Interviewer: The target is a fungal Cyanovirin-N domain-containing protein: MKLNTIMLLPAFATAIHAWTLVLGGQVFDGKGNRGCSRVTANAGSRLDWDRAILSSCCVHLYSDAGCSKQNGYSCSDWEKNLGQNVRAFKVTDC

The starting design is a 90-residue minibinder: MKVTVSKKKAEKIVKALKSDAKKAMKLVISVIKKLVKKEAGIKLKGGKLQFLPDGKGNYDIALIANNIKFAGVIIIKSPSDVDLNVERLA

This is the structural model for those sequences.
């Protein structure tokens, strides 16, 4: 059950504390740091990162599934086509 | 705006871009700040760097500092020979 006016506010409040990440056609979200997370996203596919508005979350991209070979980084909103494959990501500094 | 990075700093940047995002950010932002001050007379403070491999051996970059957005490329000619090119977007 949703309150009309108040429910609009909860939706905005959730968005300001939650990040979202689109990689390989998959959508991920969270409210804090996220450890090494596997994904298959190929070169040429779309990257879309919306950091939490009230936090300083950063996304790290990796070319390996074990999060050891850095392949991209941003602490700001980010929309680009990937230049190389991505096999994992982390979210830090939230 | 363009600059050739010194050999020693280029080696550090190339290594950091592959393994240490925060070190890469600090090193690259330092180069951009000096370049922007020299070429545009703007003293940038702080800033948040983005970098992404372009698939051709180089890195696309963006920097947001002082509410100014810069976009550019790190051109890696060899592990010790690096050029940096940035332009103000807005």
């Amino acid at each position: 059950m949703k309150l009309n006016t108040i429910m609009l506010l909860p939706a905005f409040a959730t968005a300001i504390h939650a990040w979202t990440l689109v990689l390989g056609g998959q959508v991920f979200d969270g409210k804090g740091n996220r450890g090494c997370s596997r994904v298959t996203a190929n070169a040429g596919s779309r990257l879309d990162w919306d950091r939490a508005i009230l936090s300083s979350c950063c996304v790290h991209l990796y070319s390996d599934a074990g999060c050891s070979k850095q392949n991209g980084y941003s602490c700001s909103d980010w929309e680009k086509n990937l230049g190389q494959n991505v096999r994992a990501f982390k979210v830090t500094d939230c | 705006m363009k600059v050739t990075v010194s050999k020693k700093k280029a080696e550090k940047i190339v290594k950091a871009l592959k393994s240490d995002a925060k070190k890469a950010m600090k090193l690259v932002i330092s180069v951009i700040k000096k370049l922007v001050k020299k070429e545009a007379g703007i003293k940038l403070k702080g800033g948040k760097l983005q970098f992404l491999p372009d698939g051709k051996g180089n890195y696309d970059i963006a920097l947001i500092a002082n509410n100014i957005k810069f976009a550019g490329v790190i051109i890696i000619k060899s592990p010790s020979d690096v050029d940096l090119n940035v332009e103000r977007l807005a």

How does it sit?

Designer: Its second strand lies along a target strand, with binder Phe51 pairing backbones with target Tyr73. Nearby, binder Gln50 and Leu52 pack against target Trp78. The end of the binder's first helix hydrogen-bonds to target Gln70, while binder Lys22 and Asp60 form salt bridges with target Asp93 and Lys80, respectively. All structures and outcomes here are computed, and none has been tested experimentally.

Interviewer: Take this design as the reference, the best so far. Can the A21S mutant out-bind it?

Designer: No, it is predicted to fall far short. Ala21, in the binder's second helix, packs on target Tyr73 and hydrogen-bonds to Gln70 through its backbone. With serine, the model finds no reliable placement. A hydroxyl may be unwelcome against that ring.

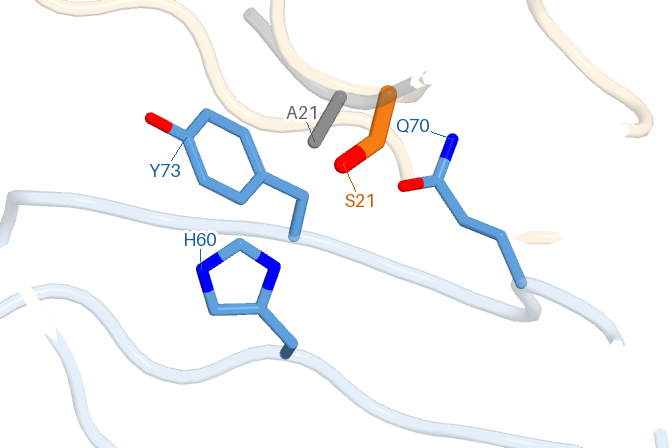
A21S overlaid on the reference pose near target His60, Gln70 and Tyr73, with the old side chain gray, the new one orange and target residues blue. These views use one predicted model apiece and draw its polar contacts as dashes; a bond that most other predictions lack is treated as absent in the text.

Interviewer: True or false: A21I would outperform the reference.

Designer: False, it is expected to do far worse, again without a dependable pose. Isoleucine is nonpolar but bulky. Together with serine, it suggests that the space beside target Tyr73 suits something both small and nonpolar.

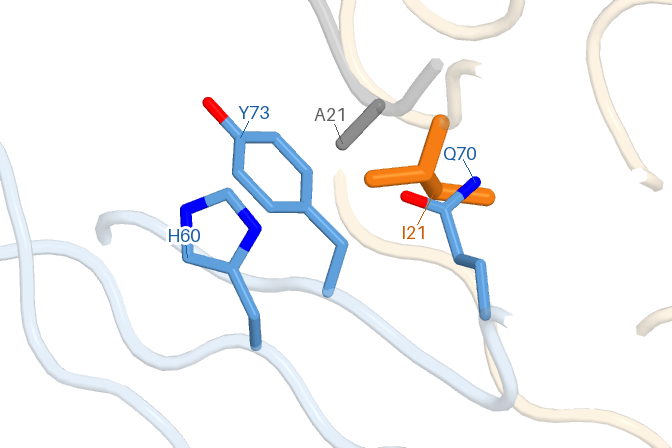
A21I overlaid on the reference pose near target His60, Gln70 and Tyr73.

Interviewer: Is L49M a weaker or stronger partner?

Designer: Much weaker, the model suggests. Leu49, on the binder's second strand, only grazes target Tyr73, Ser74 and Cys75, yet methionine leaves the pose uncertain. Such faint contacts don't explain the loss.

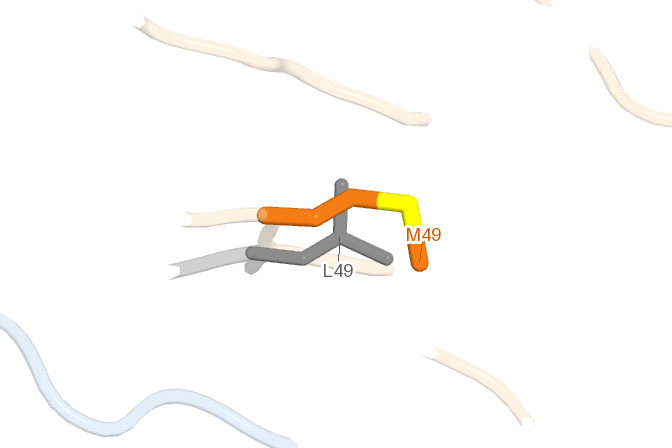
L49M, with no target residue close enough to draw.

Interviewer: If K48Y were made, would binding suffer?

Designer: Yes, heavily, by prediction. Binder Lys48 packs on target Cys75 and sits near the like charge of Arg51. Tyrosine would remove that repulsion, but no convincing complex emerges. Perhaps a rigid ring fits poorly where a flexible chain lay.

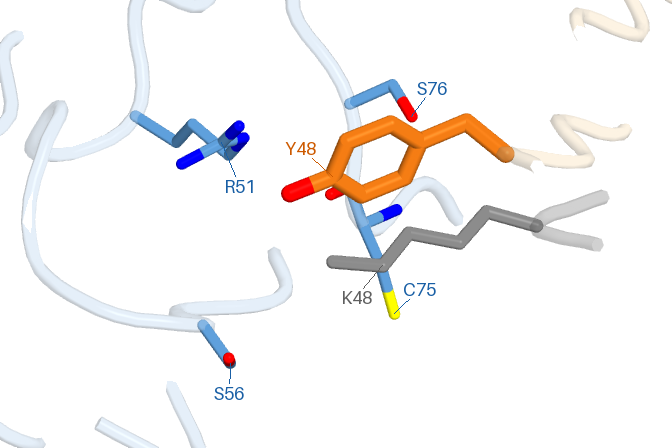
K48Y overlaid on the reference pose near target Arg51, Ser56, Cys75 and Ser76.

Interviewer: Can M25L beat the reference?

Designer: No, its computed binding is weaker. Met25, in the binder's second helix, packs on target Tyr73, whereas leucine hardly reaches it. Methionine's longer, unbranched chain probably meets the ring more easily.

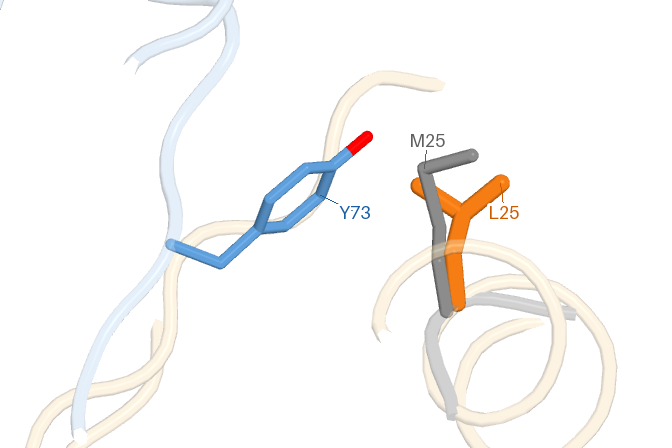
M25L beside target Tyr73.

Interviewer: True or false: S19G would bind better.

Designer: False, it is predicted to be far weaker, with no settled pose. Binder Ser19 just brushes target Gln70, but its loop follows the residues that hydrogen-bond there. Glycine's flexibility may loosen that arrangement.

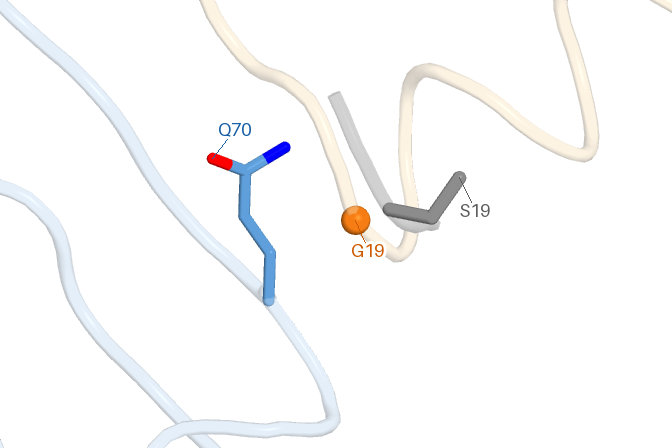
S19G beside target Gln70.

Interviewer: Does L52K make a weaker or stronger partner?

Designer: Far weaker, in the model. Binder Leu52 packs on target Trp78, Lys80 and Leu82, and the mutant cannot be placed reliably. Lysine would bring a positive charge into a largely greasy patch beside another lysine, which is probably costly.

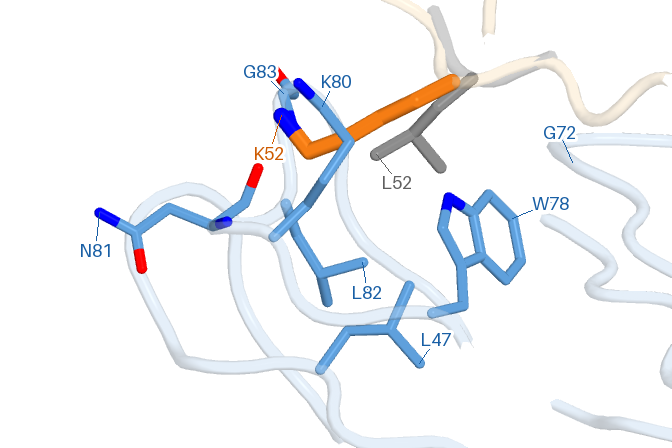
L52K overlaid on the reference pose near target Leu47, Trp78, Lys80 and Leu82.

Interviewer: Would binding suffer with L17A?

Designer: Yes, a large loss is predicted. Binder Leu17 hydrogen-bonds to target Gln70 through its backbone, which alanine could also do, yet the pose becomes doubtful. The leucine side chain may hold the first helix in position.

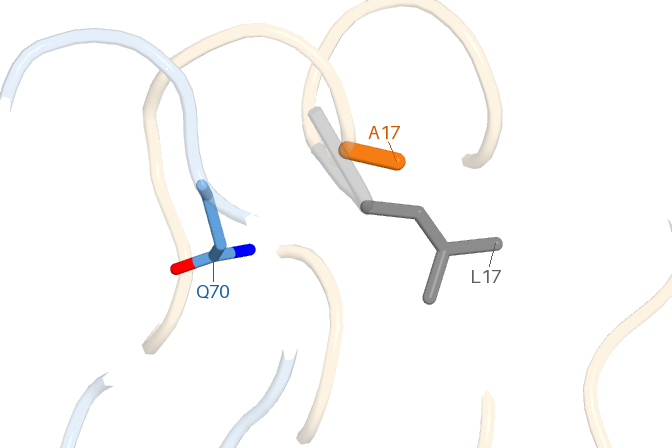
L17A overlaid on the reference pose near target Gln70.

Interviewer: Can L49V out-bind the reference?

Designer: No, the prediction is far worse, with no trustworthy placement. Both valine and methionine fare badly at a position that scarcely meets the target, so leucine's shape may matter to the binder's own packing.

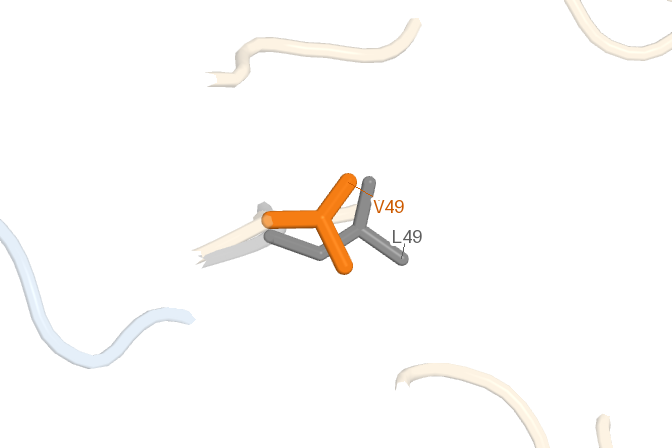
L49V overlaid on the reference pose, with no target residue close enough to draw.

Interviewer: True or false: I75N would outperform the reference.

Designer: True, it is predicted to bind better, and it becomes the reference. Position 75 lies on the binder's fourth strand, where neither isoleucine nor the polar asparagine keeps steady contact with the target. The contacts don't explain the gain.

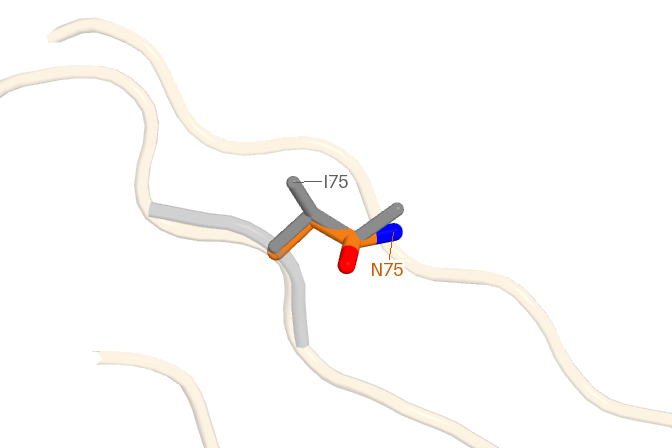
I75N, with no target residue close enough to draw.

Interviewer: Is G55H, added to that, a weaker or stronger partner?

Designer: Stronger, the model indicates, so this change is carried forward too. Gly55, in a binder loop, skims target Gly83 and Gln84, and histidine only skims Gly83. However, neighboring binder Asp54 gains a backbone hydrogen bond to Gln84. Replacing glycine may steady the loop in a useful shape.

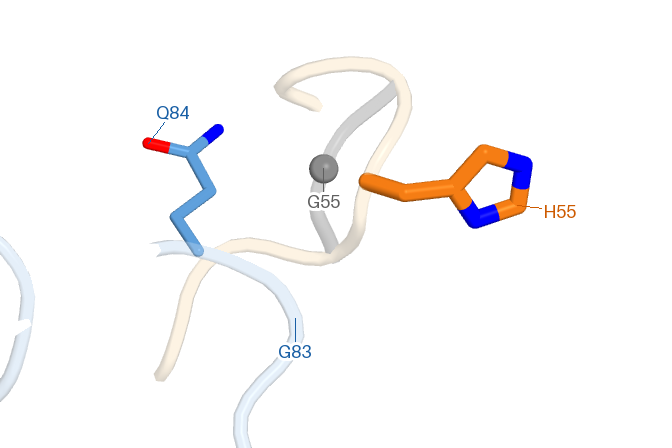
G55H near target Gly83 and Gln84.

Interviewer: If L52I were made, would binding suffer?

Designer: Yes, a severe drop is expected. In the current reference, binder Leu52 packs on target Leu47, Trp78 and Lys80. Isoleucine is just as greasy but branches nearer the backbone, and it yields no reliable pose. With the lysine result, this suggests the patch demands shape as well as nonpolar character.

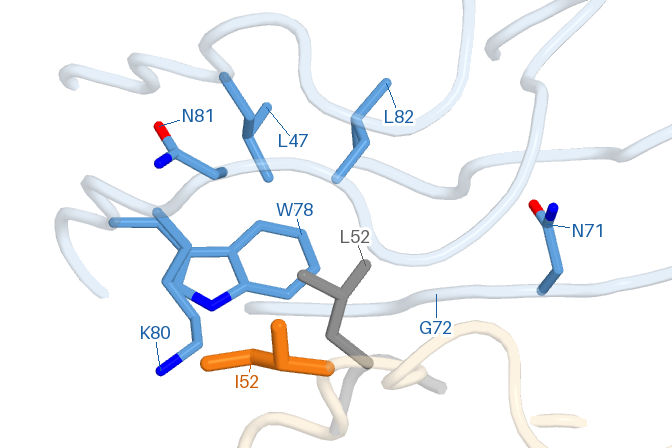
L52I overlaid on the reference pose near target Leu47, Trp78, Lys80 and Leu82.

Interviewer: Can P53L out-bind the reference?

Designer: Yes, by prediction it can, and it becomes the new reference. Binder Pro53 packs on target Asn71 and Gln84. Leucine keeps that packing and adds a backbone-to-backbone hydrogen bond with Asn71, though binder Leu52 loses its packing on target Leu47. Proline has no backbone NH, so replacing it probably lets the strand pairing extend.

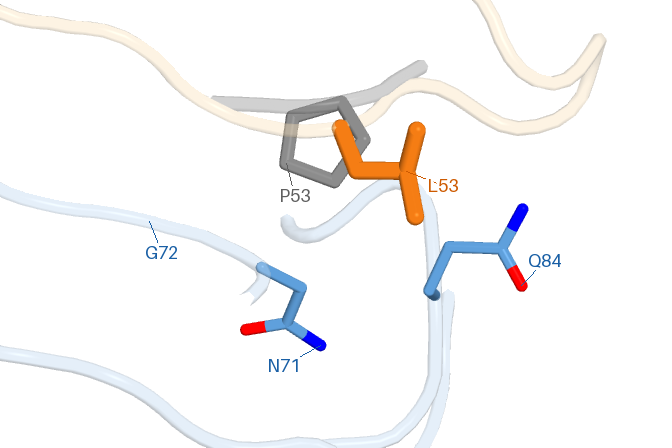
P53L beside target Asn71, Gly72 and Gln84.

Interviewer: True or false: F51L would do better than the reference.

Designer: False, its modelled binding is far weaker. Binder Phe51 packs across target Gln70, Gly72 and Tyr73, while leucine retains only the backbone pairing with Tyr73. Binder Met25 regains packing on Tyr73, but Ala16 and Leu17 lose their hydrogen bonds to target Gln70, and Leu52 comes off target Leu82. The broad ring seems to cover the surface glycine leaves open and to seat the surrounding contacts.

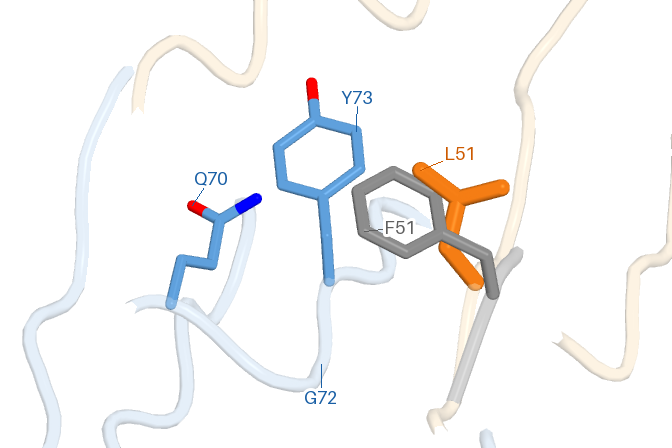
F51L against target Gln70, Gly72 and Tyr73.

Interviewer: Is K48R a weaker or stronger partner?

Designer: Neither, by prediction, so lysine stays. Binder Lys48 now only brushes target Cys75 and Ser76, and arginine packs on Cys75 to no evident benefit. Given the tyrosine result, a long, flexible, positive side chain seems acceptable here, despite target Arg51.

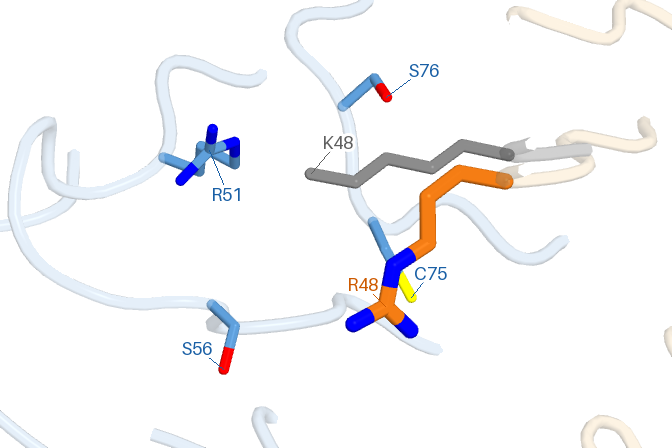
K48R near target Arg51, Ser56, Cys75 and Ser76.

Interviewer: Would binding suffer with K18N?

Designer: No, it is expected to hold steady, and the reference stands. Binder Lys18 and its asparagine replacement make the same backbone-to-backbone hydrogen bond with target Gln70, which probably explains the tie.

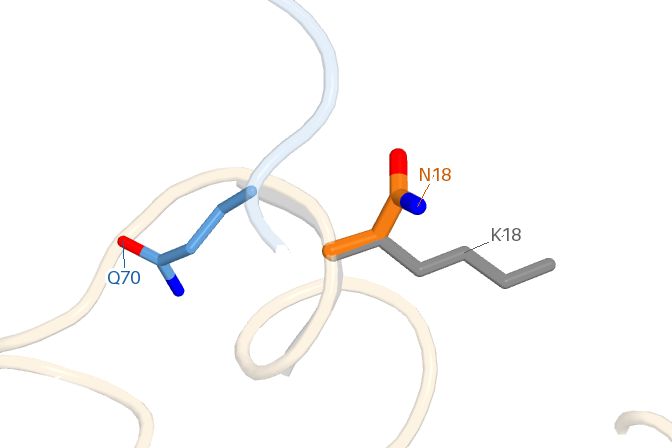
K18N beside target Gln70.

Interviewer: Can L53A out-bind the reference?

Designer: No, the model has them about level, so leucine is kept. Alanine preserves the backbone bond to target Asn71 and the packing on Asn71 and Gln84, while binder His55 gains a backbone bond with target Gly83. This supports the idea that the backbone NH matters more here than leucine's bulk.

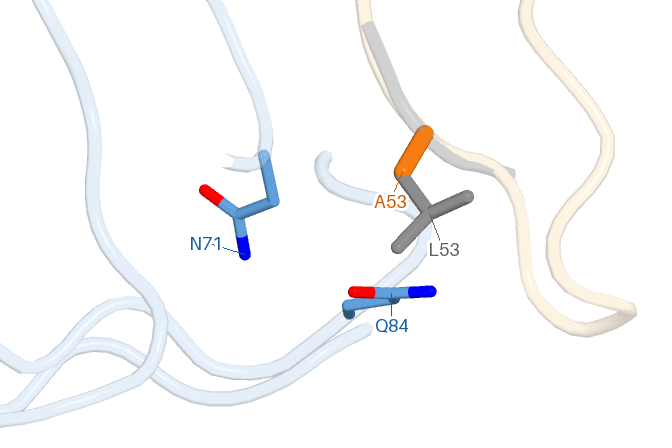
L53A beside target Asn71 and Gln84.

Interviewer: Which design is best overall?

Designer: The one carrying P53L+G55H+I75N, which has a confidently modelled interface and is predicted to bind far better than the start: MKVTVSKKKAEKIVKALKSDAKKAMKLVISVIKKLVKKEAGIKLKGGKLQFLLDHKGNYDIALIANNIKFAGVINIKSPSDVDLNVERLA

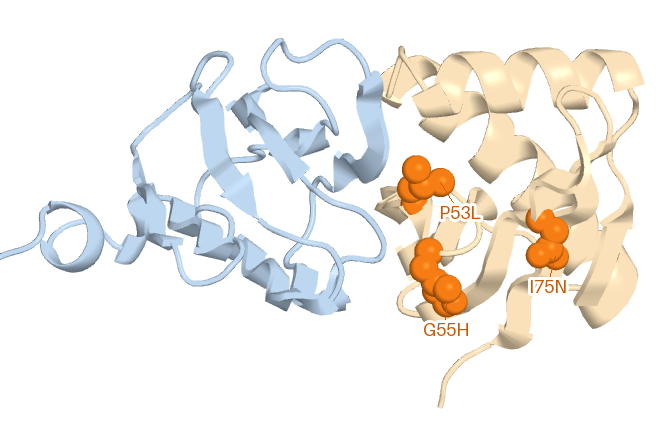
The final complex, with the target pale blue, the binder pale orange and the side chains that differ from the start as orange spheres.

Interviewer: What does this target want from a binder?

Designer: The predictions favor a strand paired with target Asn71 and Tyr73. On that binder strand, they favor an aromatic ring at 51, leucine at 52 against target Trp78, Lys80 and Leu82, and a free backbone NH at 53, from leucine or alanine. Histidine at 55 and asparagine at 75 are preferred, though both seem to act indirectly.

The binder's helices should offer backbone hydrogen bonds from residues 16 to 18 to target Gln70, with alanine at 21 and methionine at 25 near target Tyr73. Binder Gln50's hydrogen bonds to target Ser74 and Asp77 persist, as do the salt bridges from binder Lys22 and Asp60, although no mutant probes them.

The predictions argue against proline at 53, charge or early branching at 52, a smaller side chain at 51, bulk or polarity at 21, tyrosine at 48 and glycine at 19. They also favor keeping binder Leu17 and Leu49, whose side chains appear to matter despite little direct contact with the target.